The target is the PhnB protein from Euzebya.

Target sequence: MKYMLLLAGGTDQTEAEAAEEMPAWFAYDQAVKDAGVFVAGDALFPVETAKTVAVATGTVTDGPFAETKEVIGGYYVLDVEDEAAAIDWAKKLPPSTTAEVRQVMVFDEG

Starting binder: SKLLELYLKPFEDYLDELLENMKTEKDFTESMKLAMHSFLMIFQKQSKDPKELKKAIKEAKKLEKKYKKLFRKKKKKQ

Every structure here is computed, and every effect on binding is a prediction rather than a measurement.

The first trial is Y7D/Q46M. Binder Y7 lies against target E15, A19 and M22, while binder Q46 touches target A18 and hydrogen-bonds to the Q13 backbone. Does the pair weaken or strengthen the binder's grip?

Result: Neither, the predicted grip is essentially unchanged. D7 only grazes target M22, while M46 rests against target Q13, E15 and A18, so a gain may offset a loss. The starting binder remains the parent sequence, the best design so far and the basis for the next trial.

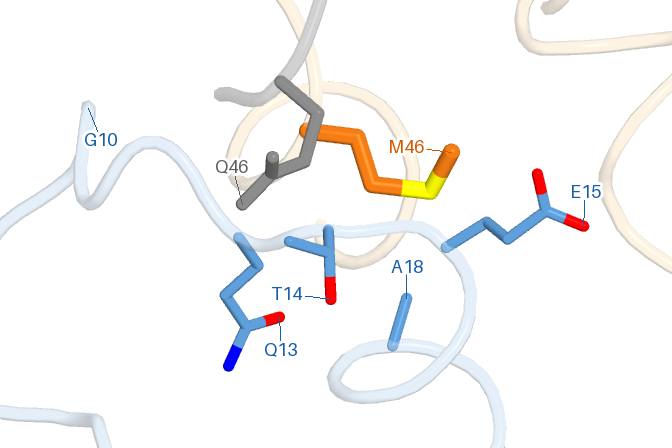
Q46M near target Q13, E15 and A18, with the old side chain gray, the new one orange and target residues blue. Here and below, any dashes link polar atoms that lie close in one sampled model; the text goes by what most predictions agree on, which may be fewer bonds.

Binder L34 sits against target D29 and F38, and binder F39 against target M22. Does L34H/F39Y weaken or strengthen the association?

Result: It greatly weakens the modeled association. H34 adds a hydrogen bond to target D29, and Y39 still meets target M22, but binder Y14 and D27 lose their polar links to the target. Either edit could be placing a polar group where a hydrophobic one fits better.

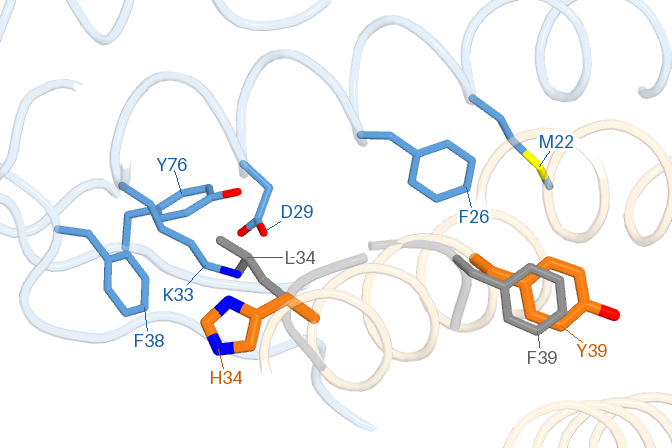
L34H/F39Y with target M22, D29, K33 and F38.

The binder's small A35 touches target F26. Does A35F disrupt the association?

Result: Yes, the predicted association is severely disrupted. No reliable bound arrangement emerges, which suggests there is too little room for a ring beside target F26.

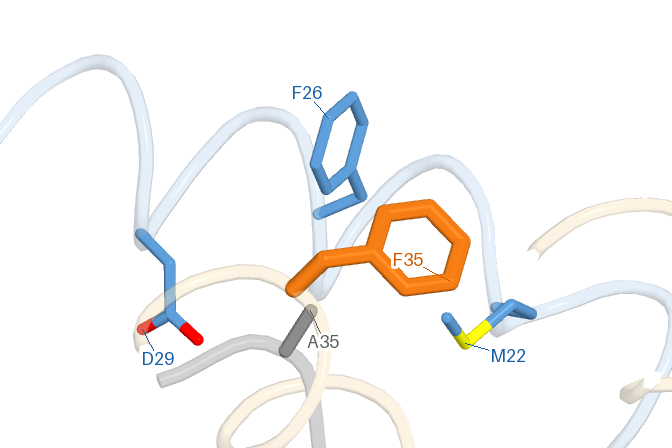
A35F with target M22, F26 and D29.

Besides touching target E15, A19 and M22, binder Y7 hydrogen-bonds to the E15 backbone. Is Y7L positive, negative or null for affinity?

Result: Positive, by prediction. Binder L7 gives up that bond but stays against target A19 and M22, and binder Q46 now bonds to the target's E15 backbone. Leucine probably suits this small hydrophobic patch better. Y7L joins the parent sequence.

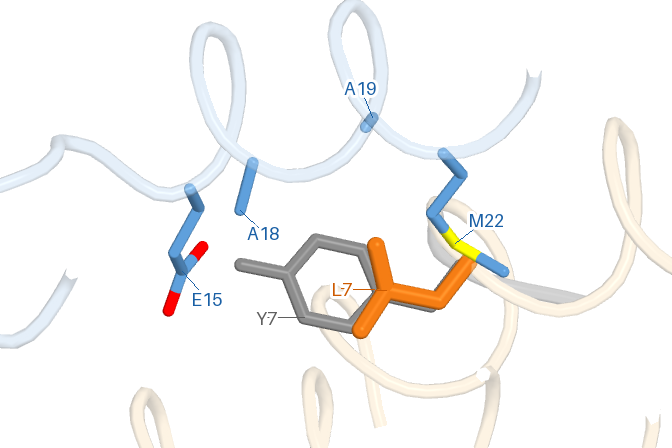
Y7L with target E15, A19 and M22.

With binder L7 now covering target A19 and M22, does the L7D variant gain or lose affinity?

Result: It loses a great deal of predicted affinity, and its placement on the target is uncertain. A charge on a hydrophobic patch is a plausible cause. Yet aspartate was tolerated alongside Q46M, against the earlier parent sequence, so its cost seems to depend on context.

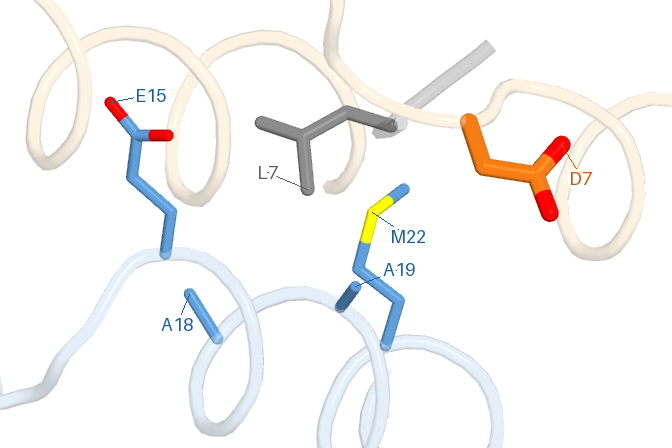
L7D, overlaid on the earlier design's pose, with target E15, A19 and M22.

Binder E30 forms a salt bridge with target K33, and binder L34 touches target D29, K33 and F38. Does E30D/L34Y loosen or tighten the grip?

Result: It loosens the computed grip sharply. The shorter D30 has no lasting hold on the target, while Y34 keeps leucine's neighbors. The lost bridge, the bulkier ring or both could be responsible.

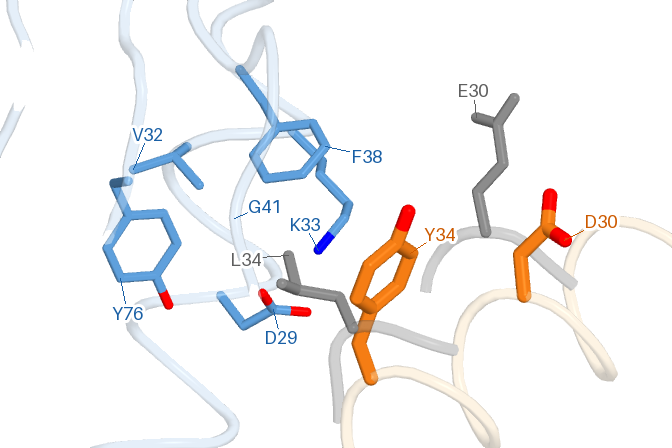
E30D/L34Y with target D29, K33 and F38.

Binder P10 touches target M22, and binder M41 nestles among target L7, W25, A43 and G73. Does P10V/M41A weaken or strengthen the association?

Result: It weakens the predicted association. V10 reaches target M22 and P23, but A41 merely brushes target A43. An emptied hydrophobic pocket is the likelier cause, though the edits are not tested separately.

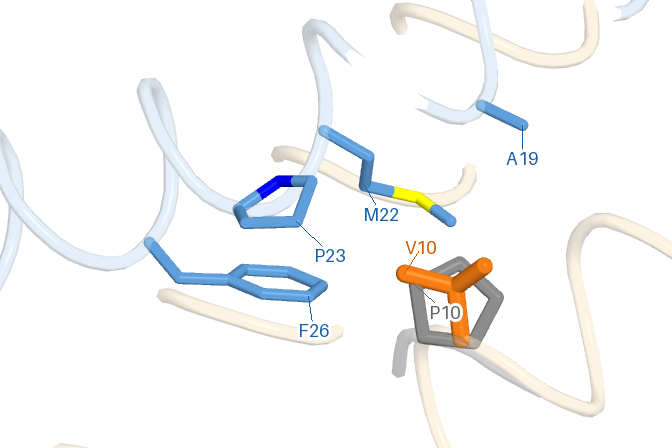
P10V with target M22 and P23.

Binder F11 leans on target F26, and K48, in a binder loop, lies against target E48. Does F11V/K48N disrupt the association?

Result: No, the modeled association is about the same. V11 still reaches target F26, and N48 touches target P46 and hydrogen-bonds to E48. The smaller residues appear to be adequate substitutes, but neither is kept.

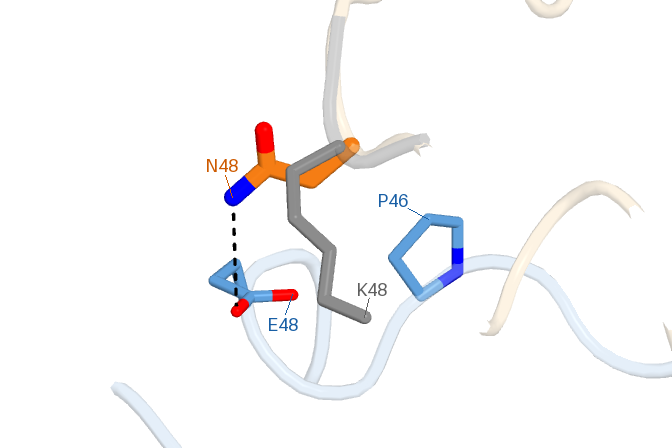
K48N with target P46 and E48.

Binder S38 touches target F26 and hydrogen-bonds to D29, while binder I57 rests on target F45. How does S38L/I57R rate for affinity: positive, negative or null?

Result: Negative, by prediction. L38 meets target W25 and F26 but cannot make serine's hydrogen bond, and R57 hardly reaches target F45. Binder E30 also loses its salt bridge. Each edit may remove chemistry that suits its site.

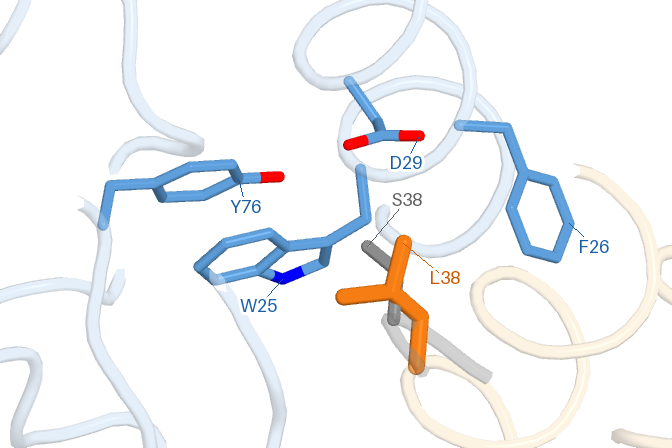
S38L with target W25, F26 and D29.

Binder M41 occupies the pocket at target L7, W25, A43 and G73, while binder K45 touches target G10 and bonds to the G9 backbone. Does M41F/K45R gain or lose affinity?

Result: It gains predicted affinity. F41 keeps the pocket contacts and adds target G74. R45 hydrogen-bonds to target S96, T97 and the backbones of A8 and G9, and forms a salt bridge with E21. A fuller pocket and arginine's several hydrogen-bond donors may both help. Both edits enter the parent sequence.

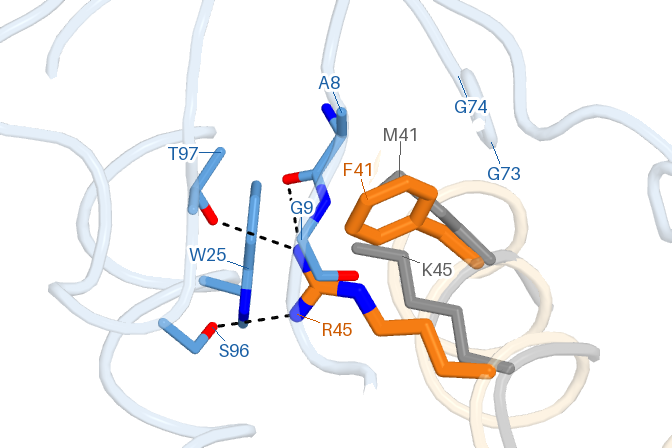
M41F/K45R with target A8, G9, W25, G74, S96 and T97.

Binder I42 touches target A18, M22 and W25, and binder Q46 bonds to the target backbone at Q13 and E15. Does I42V/Q46L weaken or strengthen the grip?

Result: Neither, the expected grip barely moves. V42 keeps the same neighbors, and L46 trades hydrogen bonds for packing against target T11, Q13 and E15, perhaps an even exchange. The parent sequence stands.

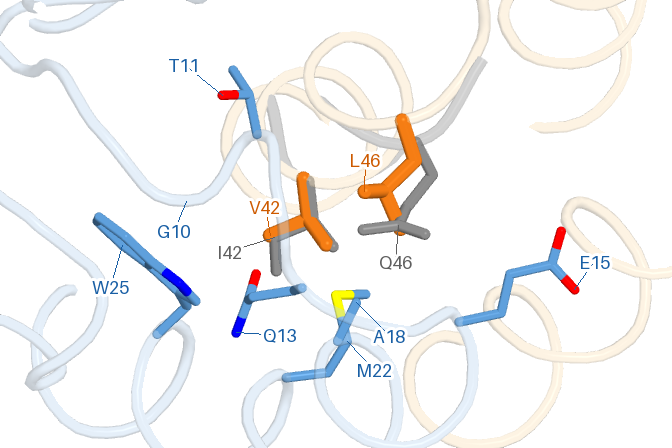
I42V/Q46L with target T11, Q13, E15, M22 and W25.

Binder Y14 lies against target F26 and hydrogen-bonds to Q30. Does Y14N weaken or strengthen the association?

Result: It weakens the computed association. N14 still touches target F26, but the bond to Q30 is gone. Tyrosine's length and broad ring probably let it serve both partners.

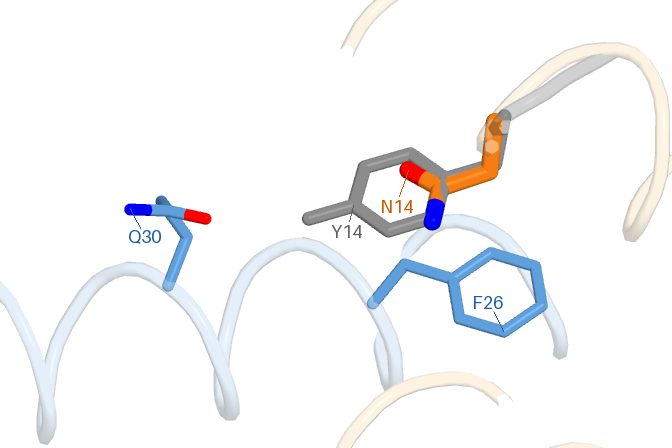
Y14N with target F26 and Q30.

In the parent sequence, binder L34 contacts target D29 and F38. Does L34N disrupt the association?

Result: Yes, the predicted disruption is large. N34 keeps target D29 but loses F38, and binder Y14 and H37 also lose contacts. This lone edit suggests that position 34 needs a hydrophobic side chain against target F38.

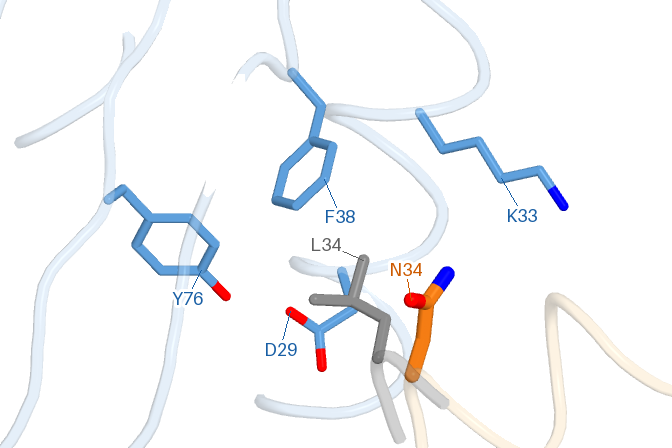
L34N with target D29, K33 and F38.

L34M/R45H changes that same leucine, along with the binder arginine that bonds to target A8, G9, E21, S96 and T97. Is it positive, negative or null for affinity?

Result: Most likely null, as modeled. M34 touches target D29, K33 and F38, while H45 retains only the bond to the target's G9 backbone. Either methionine offsets a loss, or arginine's network matters less than it appears to. The pair is not kept.

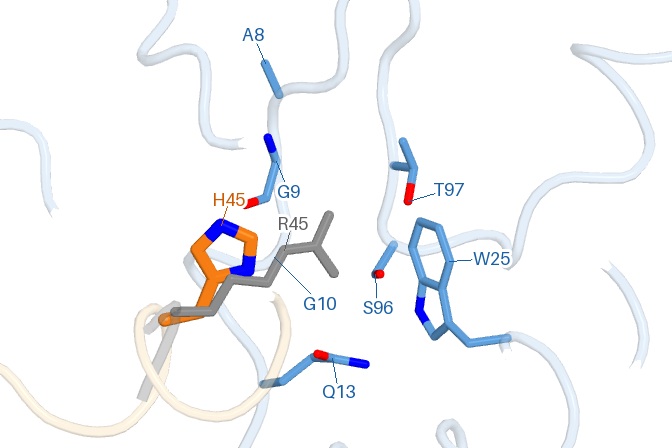
R45H with target A8, G9, S96 and T97.

Binder L7 covers target A18, A19 and M22, and binder I57 touches target F45. Does L7A/I57V gain or lose affinity?

Result: It loses predicted affinity. A7 reaches only target M22, and V57 makes no consistent contact. Trimming these side chains probably costs hydrophobic packing, though each edit's share is unknown.

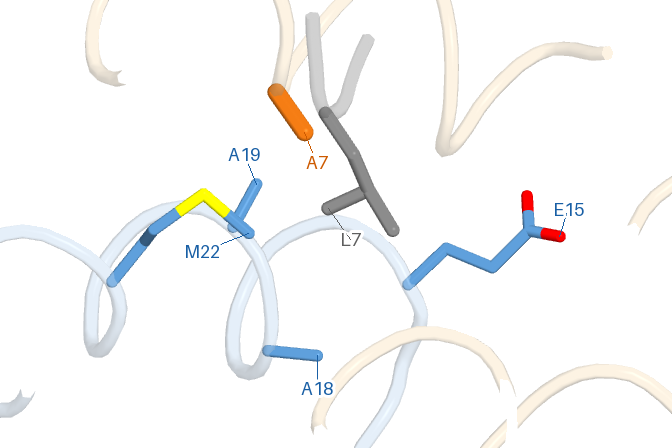
L7A with target A18, A19 and M22.

Binder L34 meets target D29 and F38, and binder I42 meets target A18, M22 and W25. Does L34M/I42V loosen or tighten the grip?

Result: It tightens the predicted grip. M34 adds target K33, and V42 keeps isoleucine's partners. Flexible methionine may fit more comfortably, but such similar contacts explain little, and each edit appeared earlier in a neutral pair. Both join the parent sequence.

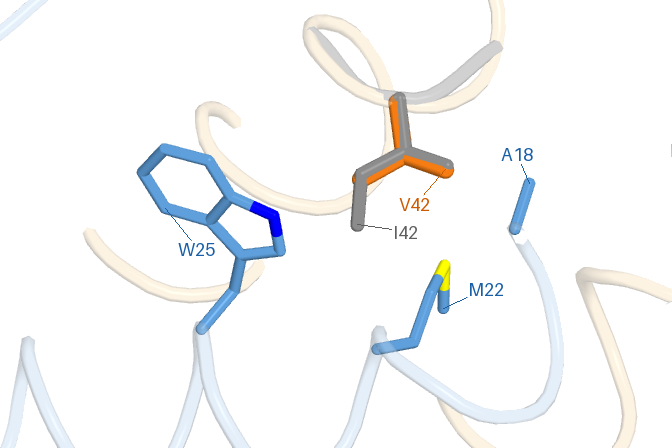
I42V with target A18, M22 and W25.

Binder Q44 rests against target P46. Does Q44A weaken or strengthen the association?

Result: It does neither in the prediction. A44 only skims target L44 and P46, so glutamine's contact probably contributes little. The parent sequence keeps Q44.

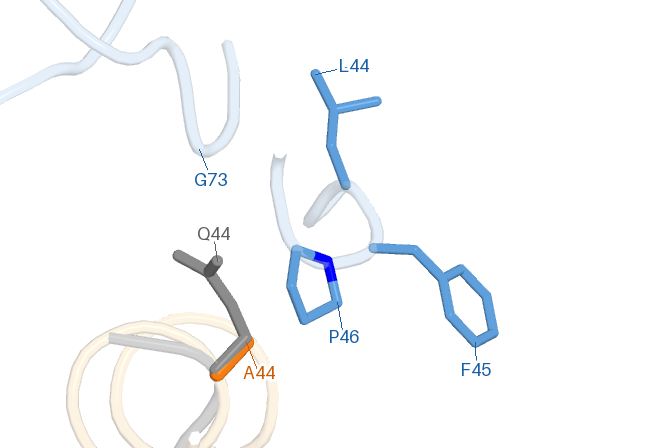
Q44A with target L44, F45 and P46.

Binder K48 lies alongside target E48. Does K48R disrupt the association?

Result: No, the computed association is essentially unaffected. R48 forms a salt bridge with target E48 and touches P46, but water may compete for these charges and limit the benefit. The edit is not carried forward.

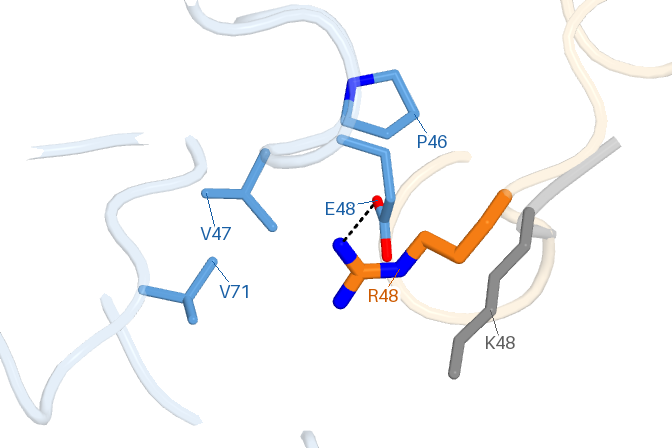
K48R with target P46 and E48.

Binder H37 hydrogen-bonds to target D42 and the G41 backbone, and binder Q44 touches target P46. Would you rate H37N/Q44A positive, negative or null for affinity?

Result: Null, by prediction. N37 keeps the bond to target G41 but loses D42, and A44 still meets target P46. The link to target D42 seems dispensable, and the parent sequence is unchanged.

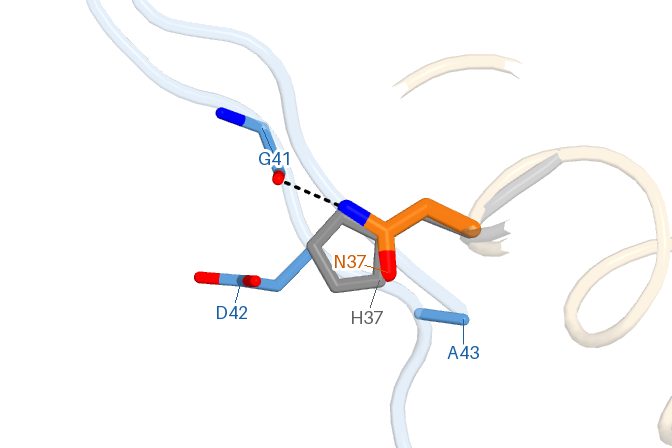
H37N with target G41, D42 and A43.

The best design overall carries Y7L/L34M/M41F/I42V/K45R and is predicted to bind far better than the starting binder, with a confidently modeled interface.

Final binder: SKLLELLLKPFEDYLDELLENMKTEKDFTESMKMAMHSFLFVFQRQSKDPKELKKAIKEAKKLEKKYKKLFRKKKKKQ

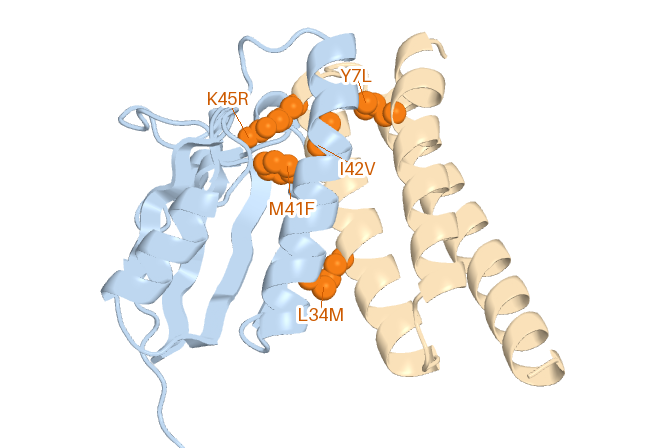
The final complex, with the target pale blue, the binder pale orange and side chains that differ from the start as orange spheres.

The predictions favor a binder whose second helix lays well-fitted hydrophobic side chains across the target. Binder position 34 does best with methionine or leucine against target F38, position 41 with a large hydrophobe such as phenylalanine beside target L7 and W25, and position 42 with valine or isoleucine. On the flanking helices, the favored design sets leucine at 7 against target A19 and M22, tyrosine at 14 against target F26 and Q30, and isoleucine at 57 against target F45.

Its polar contacts include serine at 38 for target D29, glutamate at 30 for target K33, and arginine at 45 for target G9, E21 and their neighbors, although none is tested alone. Binder positions 11, 37, 44, 46 and 48 look more forgiving, and an extra salt bridge at 48 brings no predicted gain.

The predictions argue against bulk at binder position 35, polar residues at 34, aspartate in place of leucine at 7 and a short side chain at 14. Paired edits also caution against shrinking 7 or 41 to alanine.